# Mutating a nanobody against a Sphingomonas GFA family protein

The target, a GFA family protein from Sphingomonas: MSIDGRCHCGACTVRLPRLPDSVTECNCSLCRATGFRGVYFRSDEIEIAGDFDSYVRSDIGEAFLRNFRCSNCGMATHWEPLTAPPHERMGVNANMLDPTAIAGLPVRHVDGASW

The starting nanobody, numbered sequentially like the target: QVQLVESGGGLVQAGGSLRLSCAASGFSVSTSYMRWYRQAPGKEREWVAAIYGEGGRIYYADSVKGRFTISRDNAKNTVYLQMNSLKPEDTAVYYCNVKAILSPDRYSFYWGQGTQVTVSA

Folding the sequences together gives this model.
Amino acid sequence: MSIDGRCHCGACTVRLPRLPDSVTECNCSLCRATGFRGVYFRSDEIEIAGDFDSYVRSDIGEAFLRNFRCSNCGMATHWEPLTAPPHERMGVNANMLDPTAIAGLPVRHVDGASW
Amino acid sequence: QVQLVESGGGLVQAGGSLRLSCAASGFSVSTSYMRWYRQAPGKEREWVAAIYGEGGRIYYADSVKGRFTISRDNAKNTVYLQMNSLKPEDTAVYYCNVKAILSPDRYSFYWGQGTQVTVSA
């Protein structure tokens, strides 16, 4: 059962292969500032469409992720490792999904600020 | 802007071959991440093959390894999928997909319209 998501304006979309088991909230400065809440999948099981701007964190010594946002509405959408795809793990912003579909999922808290 | 046009689909008997083309415009295939997907009737779309980046690293799904070959022609800005030893299970609409790098911080994820491949017993 696939699950569809979109940015606020709808120009960027995602299709997940299944409902995620949990939503992850990281307390690092980027996730706090953007409101990003993570759900994780392999890159080859996700369908993504749209135009995106990206950001690699400039405030840390060895950034390892490319963070994407919708080029029209600015919503944080997903991230990928900087390594070449396919990726065993990438993150999608749970806020792209219907809030009623994810309301009952457990929330996992990760101390990314200590990294 | 970013466009992908698939072609080369058709009807073929089991054991036969087809070559699909994905002509790209609005970005360079030589530096982007190009993939083939397929969707059989009543099934979810599945990944088939990929050719990634300037180094041209190539990946295949297990179900097509040894039978399908992805390649690209940078001068024609086109990606190909050579499909040999076709089976009825390969019947699907085949889609070209790109993660196009438009500038160091600007990306487009785009899907072509698809081309039908039908493999008869």

All structures and binding effects here were computed rather than measured, and could be mistaken.

1. The D105R mutant showed better predicted binding than the starting nanobody and became the reference. This CDR3 position made a backbone-to-backbone hydrogen bond with target Ser54 before and after the mutation. Elsewhere, binder Tyr33 and Pro104 lost contacts with target Pro85 and Arg66, respectively, so the contacts did not explain the gain. Perhaps a positive charge suited a target stretch carrying Asp51 and Asp53.

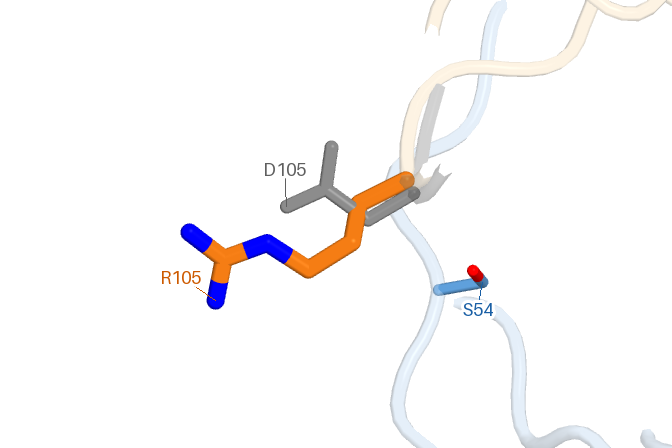
D105R beside target Ser54, with the old side chain in gray, the new one in orange and the target in blue. Each close-up shows one of several predicted models, with close polar atoms joined by dashes; a bond that most other predictions lack is treated as absent in the text.

2. Per the model, binding after F109D moved far below the reference. In CDR3, Phe109 had packed against target Ile48, Ala49, Phe52, Phe68 and His78, while its backbone bonded to Gly50. With aspartate, no reliable complex emerged. Burying a short, charged side chain in that largely nonpolar pocket was probably too costly.

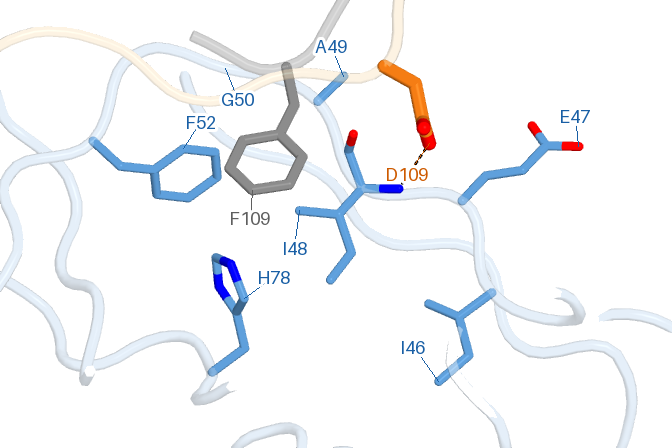
F109D among target residues including Ile48, Ala49, Phe52 and His78.

3. In silico, A50I+Y52I+F109T sharply lowered the expected affinity, leaving the binding position uncertain. In CDR2, Ala50 had grazed target Pro86 and Tyr52 had rested against it. Threonine at 109 seemed too small to fill the phenylalanine's pocket, although the CDR2 mutations could also have contributed.

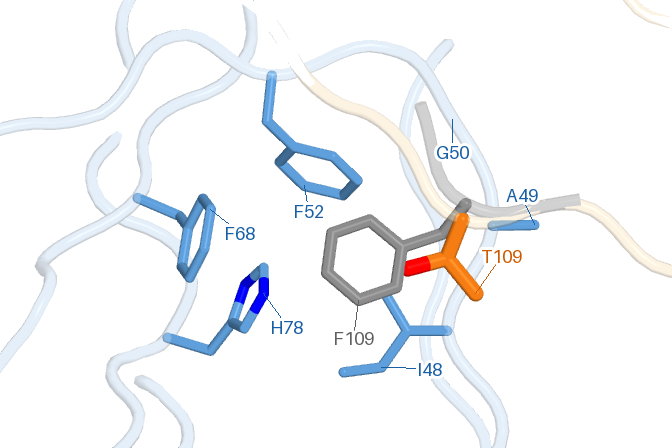
F109T laid onto the reference pose, near target Ile48, Phe52, Phe68 and His78.

4. The F109L mutant showed poorer predicted binding. Leucine kept the backbone bond to target Gly50 and the packing on Ile48 and Phe52, but lost Ala49, Phe68 and His78. Binder Trp111 also lost its hydrogen bond to the target Ile48 backbone. New contacts, from binder Tyr33 to target Pro85 and binder Tyr110 to target Asp51, did not compensate. The pocket apparently wanted the reach of a ring as well as nonpolar character.

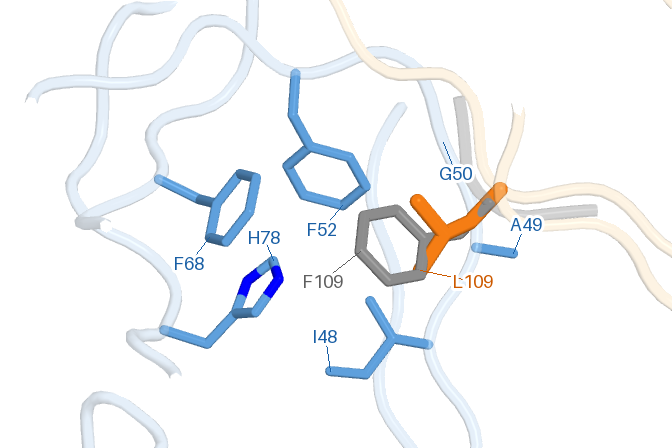
F109L with target Ile48, Ala49, Gly50, Phe52, Phe68 and His78.

5. After S108T, modelled binding dropped steeply, and the nanobody could no longer be placed with confidence. Ser108, in CDR3, had hydrogen-bonded to target Asp51. Threonine retained a hydroxyl, so losing that group was not the cause. Its extra methyl may have crowded the place where the two backbones paired.

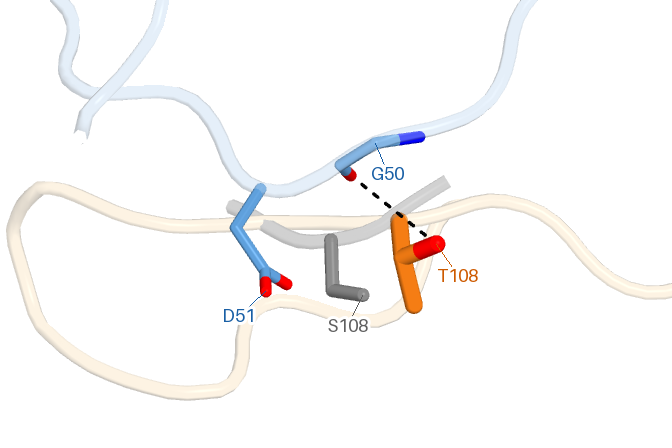
S108T next to target Gly50 and Asp51.

6. In silico, P104Q left affinity about where it was, and the reference stayed. Proline and glutamine alike only brushed target Ser54 and Arg66, suggesting that this CDR3 position depended little on the proline ring.

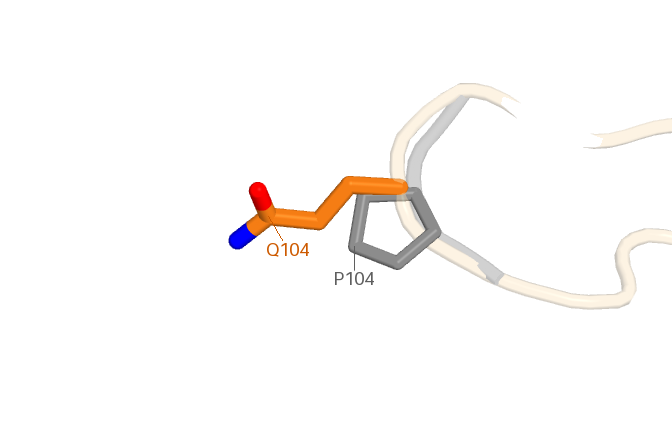
P104Q, with no target residue near enough to draw.

7. The R105T+Y107E+F109H mutant showed far poorer predicted binding, with no dependable pose. Tyr107, in CDR3, had paired its backbone with target Phe52, packed on Ser54, Arg66 and Phe68, and hydrogen-bonded to Arg66. Glutamate removed that ring, histidine put a smaller, more polar ring in the pocket at 109, and threonine took away the charge at 105. Any of these could have mattered.

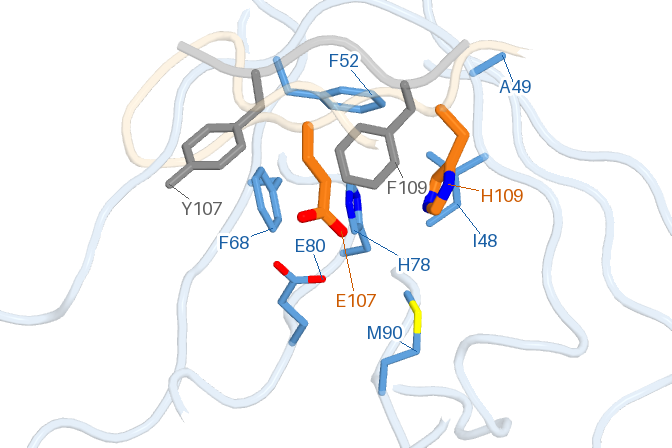
Y107E and F109H laid onto the reference pose, near target Phe52, Phe68, His78 and Glu80.

8. Per the model, R105Y moved binding a long way down. The backbone bond to target Ser54 survived, and framework Glu44 of the binder even gained a hydrogen bond to target Ser2. These contacts did not account for the loss, though it fitted a possible preference for positive charge at 105.

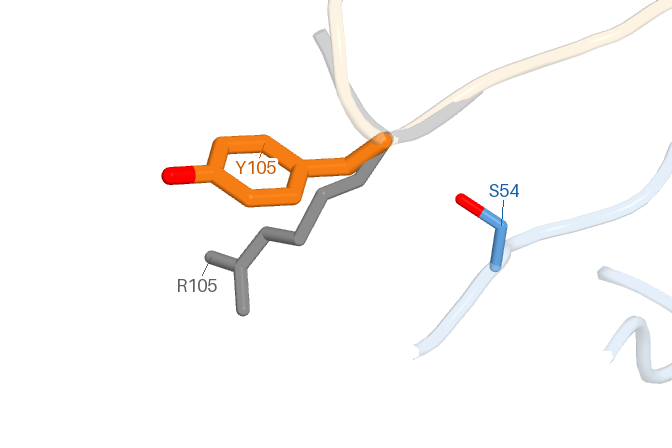
R105Y beside target Ser54.

9. In silico, F109Y raised the expected affinity, and this mutant, which retained D105R, became the reference. Tyrosine lost contact with target Phe68 but still packed on Ile48, Ala49, Phe52 and His78 and kept the backbone bond to Gly50. It added hydrogen bonds to target His78 and Glu80, so its hydroxyl probably satisfied a polar edge of the pocket. Binder Trp47 and Tyr59 also gained packing on target Pro86 and Pro85, respectively.

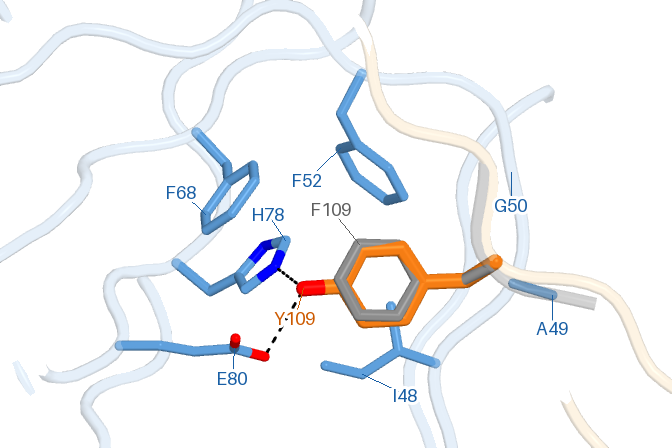
F109Y with target residues including Ile48, Phe52, His78 and Glu80.

10. The P104S+S108R+Y109F mutant showed much weaker predicted binding and no convincing complex. Returning to phenylalanine removed the hydroxyl that reached target His78 and Glu80, but earlier designs had docked without it, and position 104 had tolerated glutamine. That made bulky Arg108, replacing the serine bonded to target Asp51, the likeliest cause, though it was not tested alone.

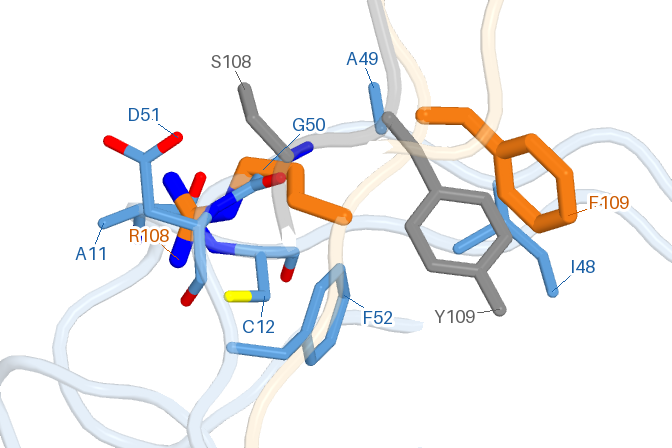
Y109F and S108R laid onto the reference pose, near target Ile48, Gly50, Asp51 and Phe52.

11. Modelled binding after Y59Q+P104T+R106F fell far below the reference, with no settled pose. Tyr59, in CDR2, had packed on target Pro85 and Pro86, while Arg106, in CDR3, had formed a salt bridge with target Asp53. Pro104 had only skimmed target Ser54. Losing the ring or the charge pair could each have hurt.

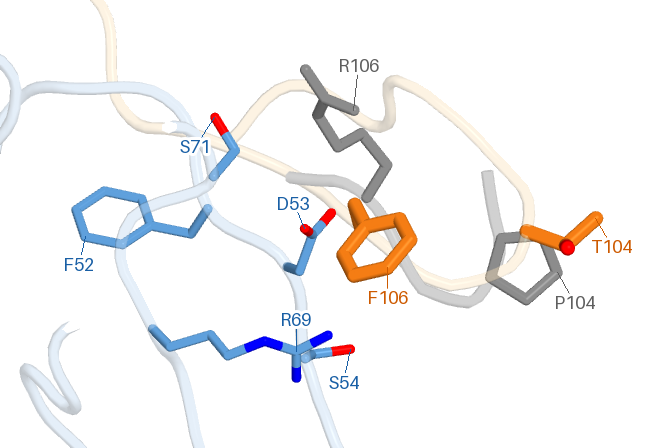
R106F and P104T laid onto the reference pose, near target Asp53, Ser54 and Ser71.

12. In silico, E54D+N97R+I101P raised the expected affinity, and all three were carried into the new reference. None of the new side chains touched the target steadily, whether at 54 in CDR2 or at 97 and 101 in CDR3. Only Asn97 had previously grazed it, at Ile48. Instead, Arg35 in CDR1 gained hydrogen bonds to target Ser43, including its backbone, and packed on Pro86. The effect was probably indirect, perhaps through loop shape, and no single mutation could be credited.

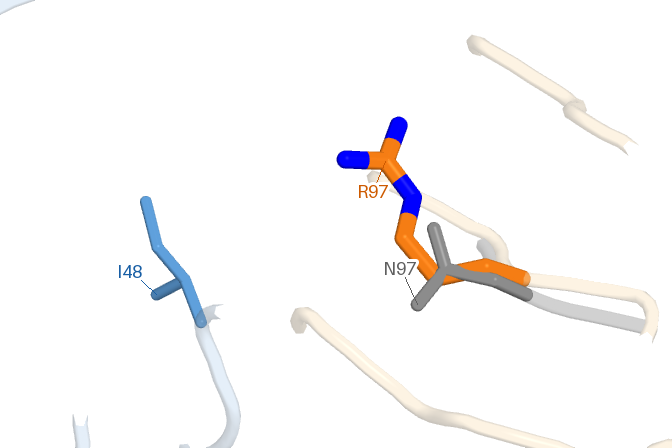
N97R near target Ile48.

13. The R35G+Y52L+R106S mutant showed far poorer predicted binding and could not be docked reliably. Glycine removed the side chain that had reached target Ser43 and Pro86. Leucine replaced the ring lying on target Ala84 and Pro86, and serine gave up the arginine that paired with Asp53 and packed on Ser71. The damage could not be apportioned among them.

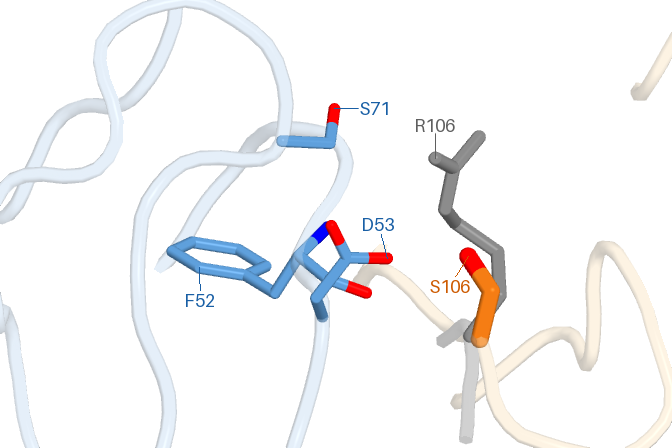
R106S laid onto the reference pose, near target Phe52, Asp53 and Ser71.

14. Per the model, R106Y sent binding steeply downward, again without a trustworthy pose. This time position 106 had changed alone. A neutral ring could not replace the salt bridge to target Asp53, suggesting that the arginine's charge mattered, as the combinations containing phenylalanine or serine had hinted.

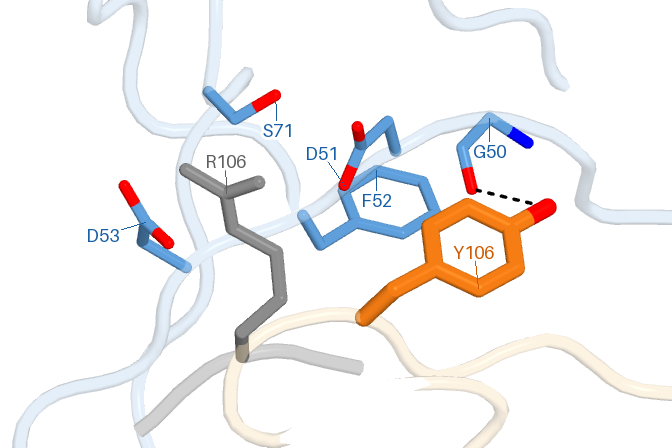
R106Y with target residues including Asp51, Asp53 and Ser71.

15. In silico, P104E made little difference to affinity and was not kept. Glutamate merely brushed target Arg66, forming no salt bridge, while binder Arg106 gained packing on target Asp53. Opposite charges lying near each other at the rim evidently did not guarantee a benefit.

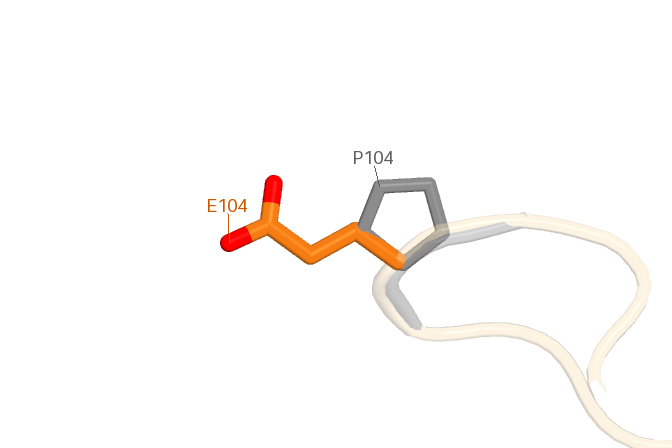
P104E, with no target residue within drawing distance.

16. The R57Q mutant showed essentially unchanged predicted binding, so the reference stood. Arg57, in CDR2, had hydrogen-bonded to the backbone of target Thr83, whereas glutamine made no lasting contact. Binder Tyr52 gained packing on target Pro85. Either the lost bond was worth little or that packing offset it.

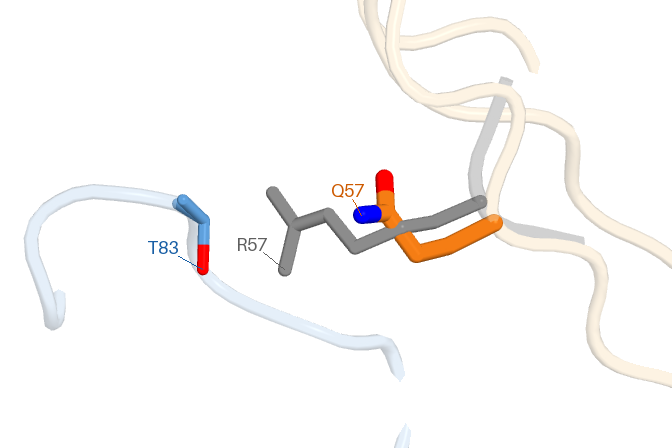
R57Q near target Thr83.

17. After Y52F+Y107F+Y109E, modelled binding moved far downward, although a pose remained. Phe52 of the binder kept contact with target Ala84 and traded Pro86 for Pro85. Phe107 kept its packing and backbone bond but lost the hydrogen bond to target Arg66. Glu109 still touched target Ile48, Ala49 and Gly50, but lost Phe52 and His78 and placed its negative charge close to Glu80. Binder Arg35 and Trp111 also lost their bonds to the target backbone. Given the earlier aspartate result, Glu109 was the main suspect, though the missing hydroxyls at 52 and 107 may have contributed.

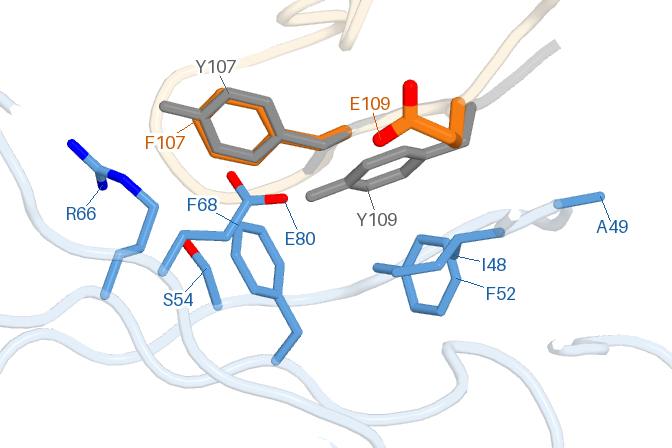
Y109E and Y107F with target residues including Phe52, Arg66, Phe68 and Glu80.

The best design overall was mutant 12, carrying E54D+N97R+I101P+D105R+F109Y. It had a confidently modelled interface and was predicted to bind far better than the starting nanobody.

Its sequence: QVQLVESGGGLVQAGGSLRLSCAASGFSVSTSYMRWYRQAPGKEREWVAAIYGDGGRIYYADSVKGRFTISRDNAKNTVYLQMNSLKPEDTAVYYCRVKAPLSPRRYSYYWGQGTQVTVSA

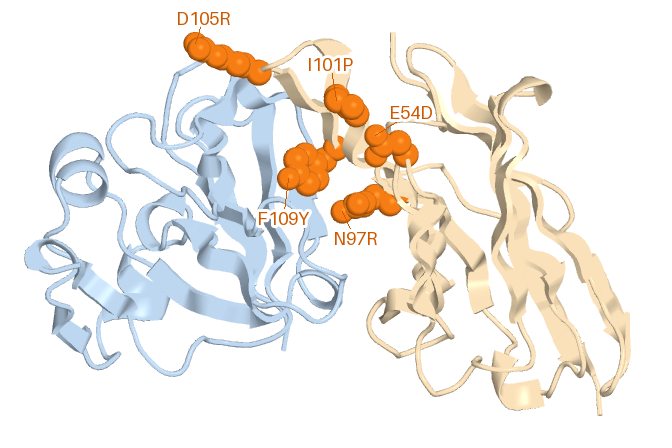
The final complex, with the target in pale blue, the binder in pale orange and the side chains changed from the start as orange spheres.

For this target, the predictions favored a CDR3 that paired its backbone with target Gly50, Phe52 and Ser54. Position 109 needed an aromatic ring, best of all tyrosine, to fill the pocket around target Ile48 and Phe52 and reach His78 and Glu80. Beside it, the model preferred a small serine at 108 facing target Asp51, arginine at 106 paired with target Asp53, and arginine at 105 for less clear reasons. Tyr107 lay against target Arg66 and Phe68, though it was never changed alone.

Around that core, binder Arg35, Trp47, Tyr52 and Tyr59 covered the target's Pro85–Pro86 loop, binder Arg45 and Lys99 paired with target Glu47 and Glu80, and binder Trp111 packed on Glu47. Their separate contributions were not isolated. Positions 57 and 104 tolerated the single substitutions tried. The predictions argued against acidic or smaller residues at 109, added bulk at 108, and replacing either arginine at 105 or 106 with a neutral ring.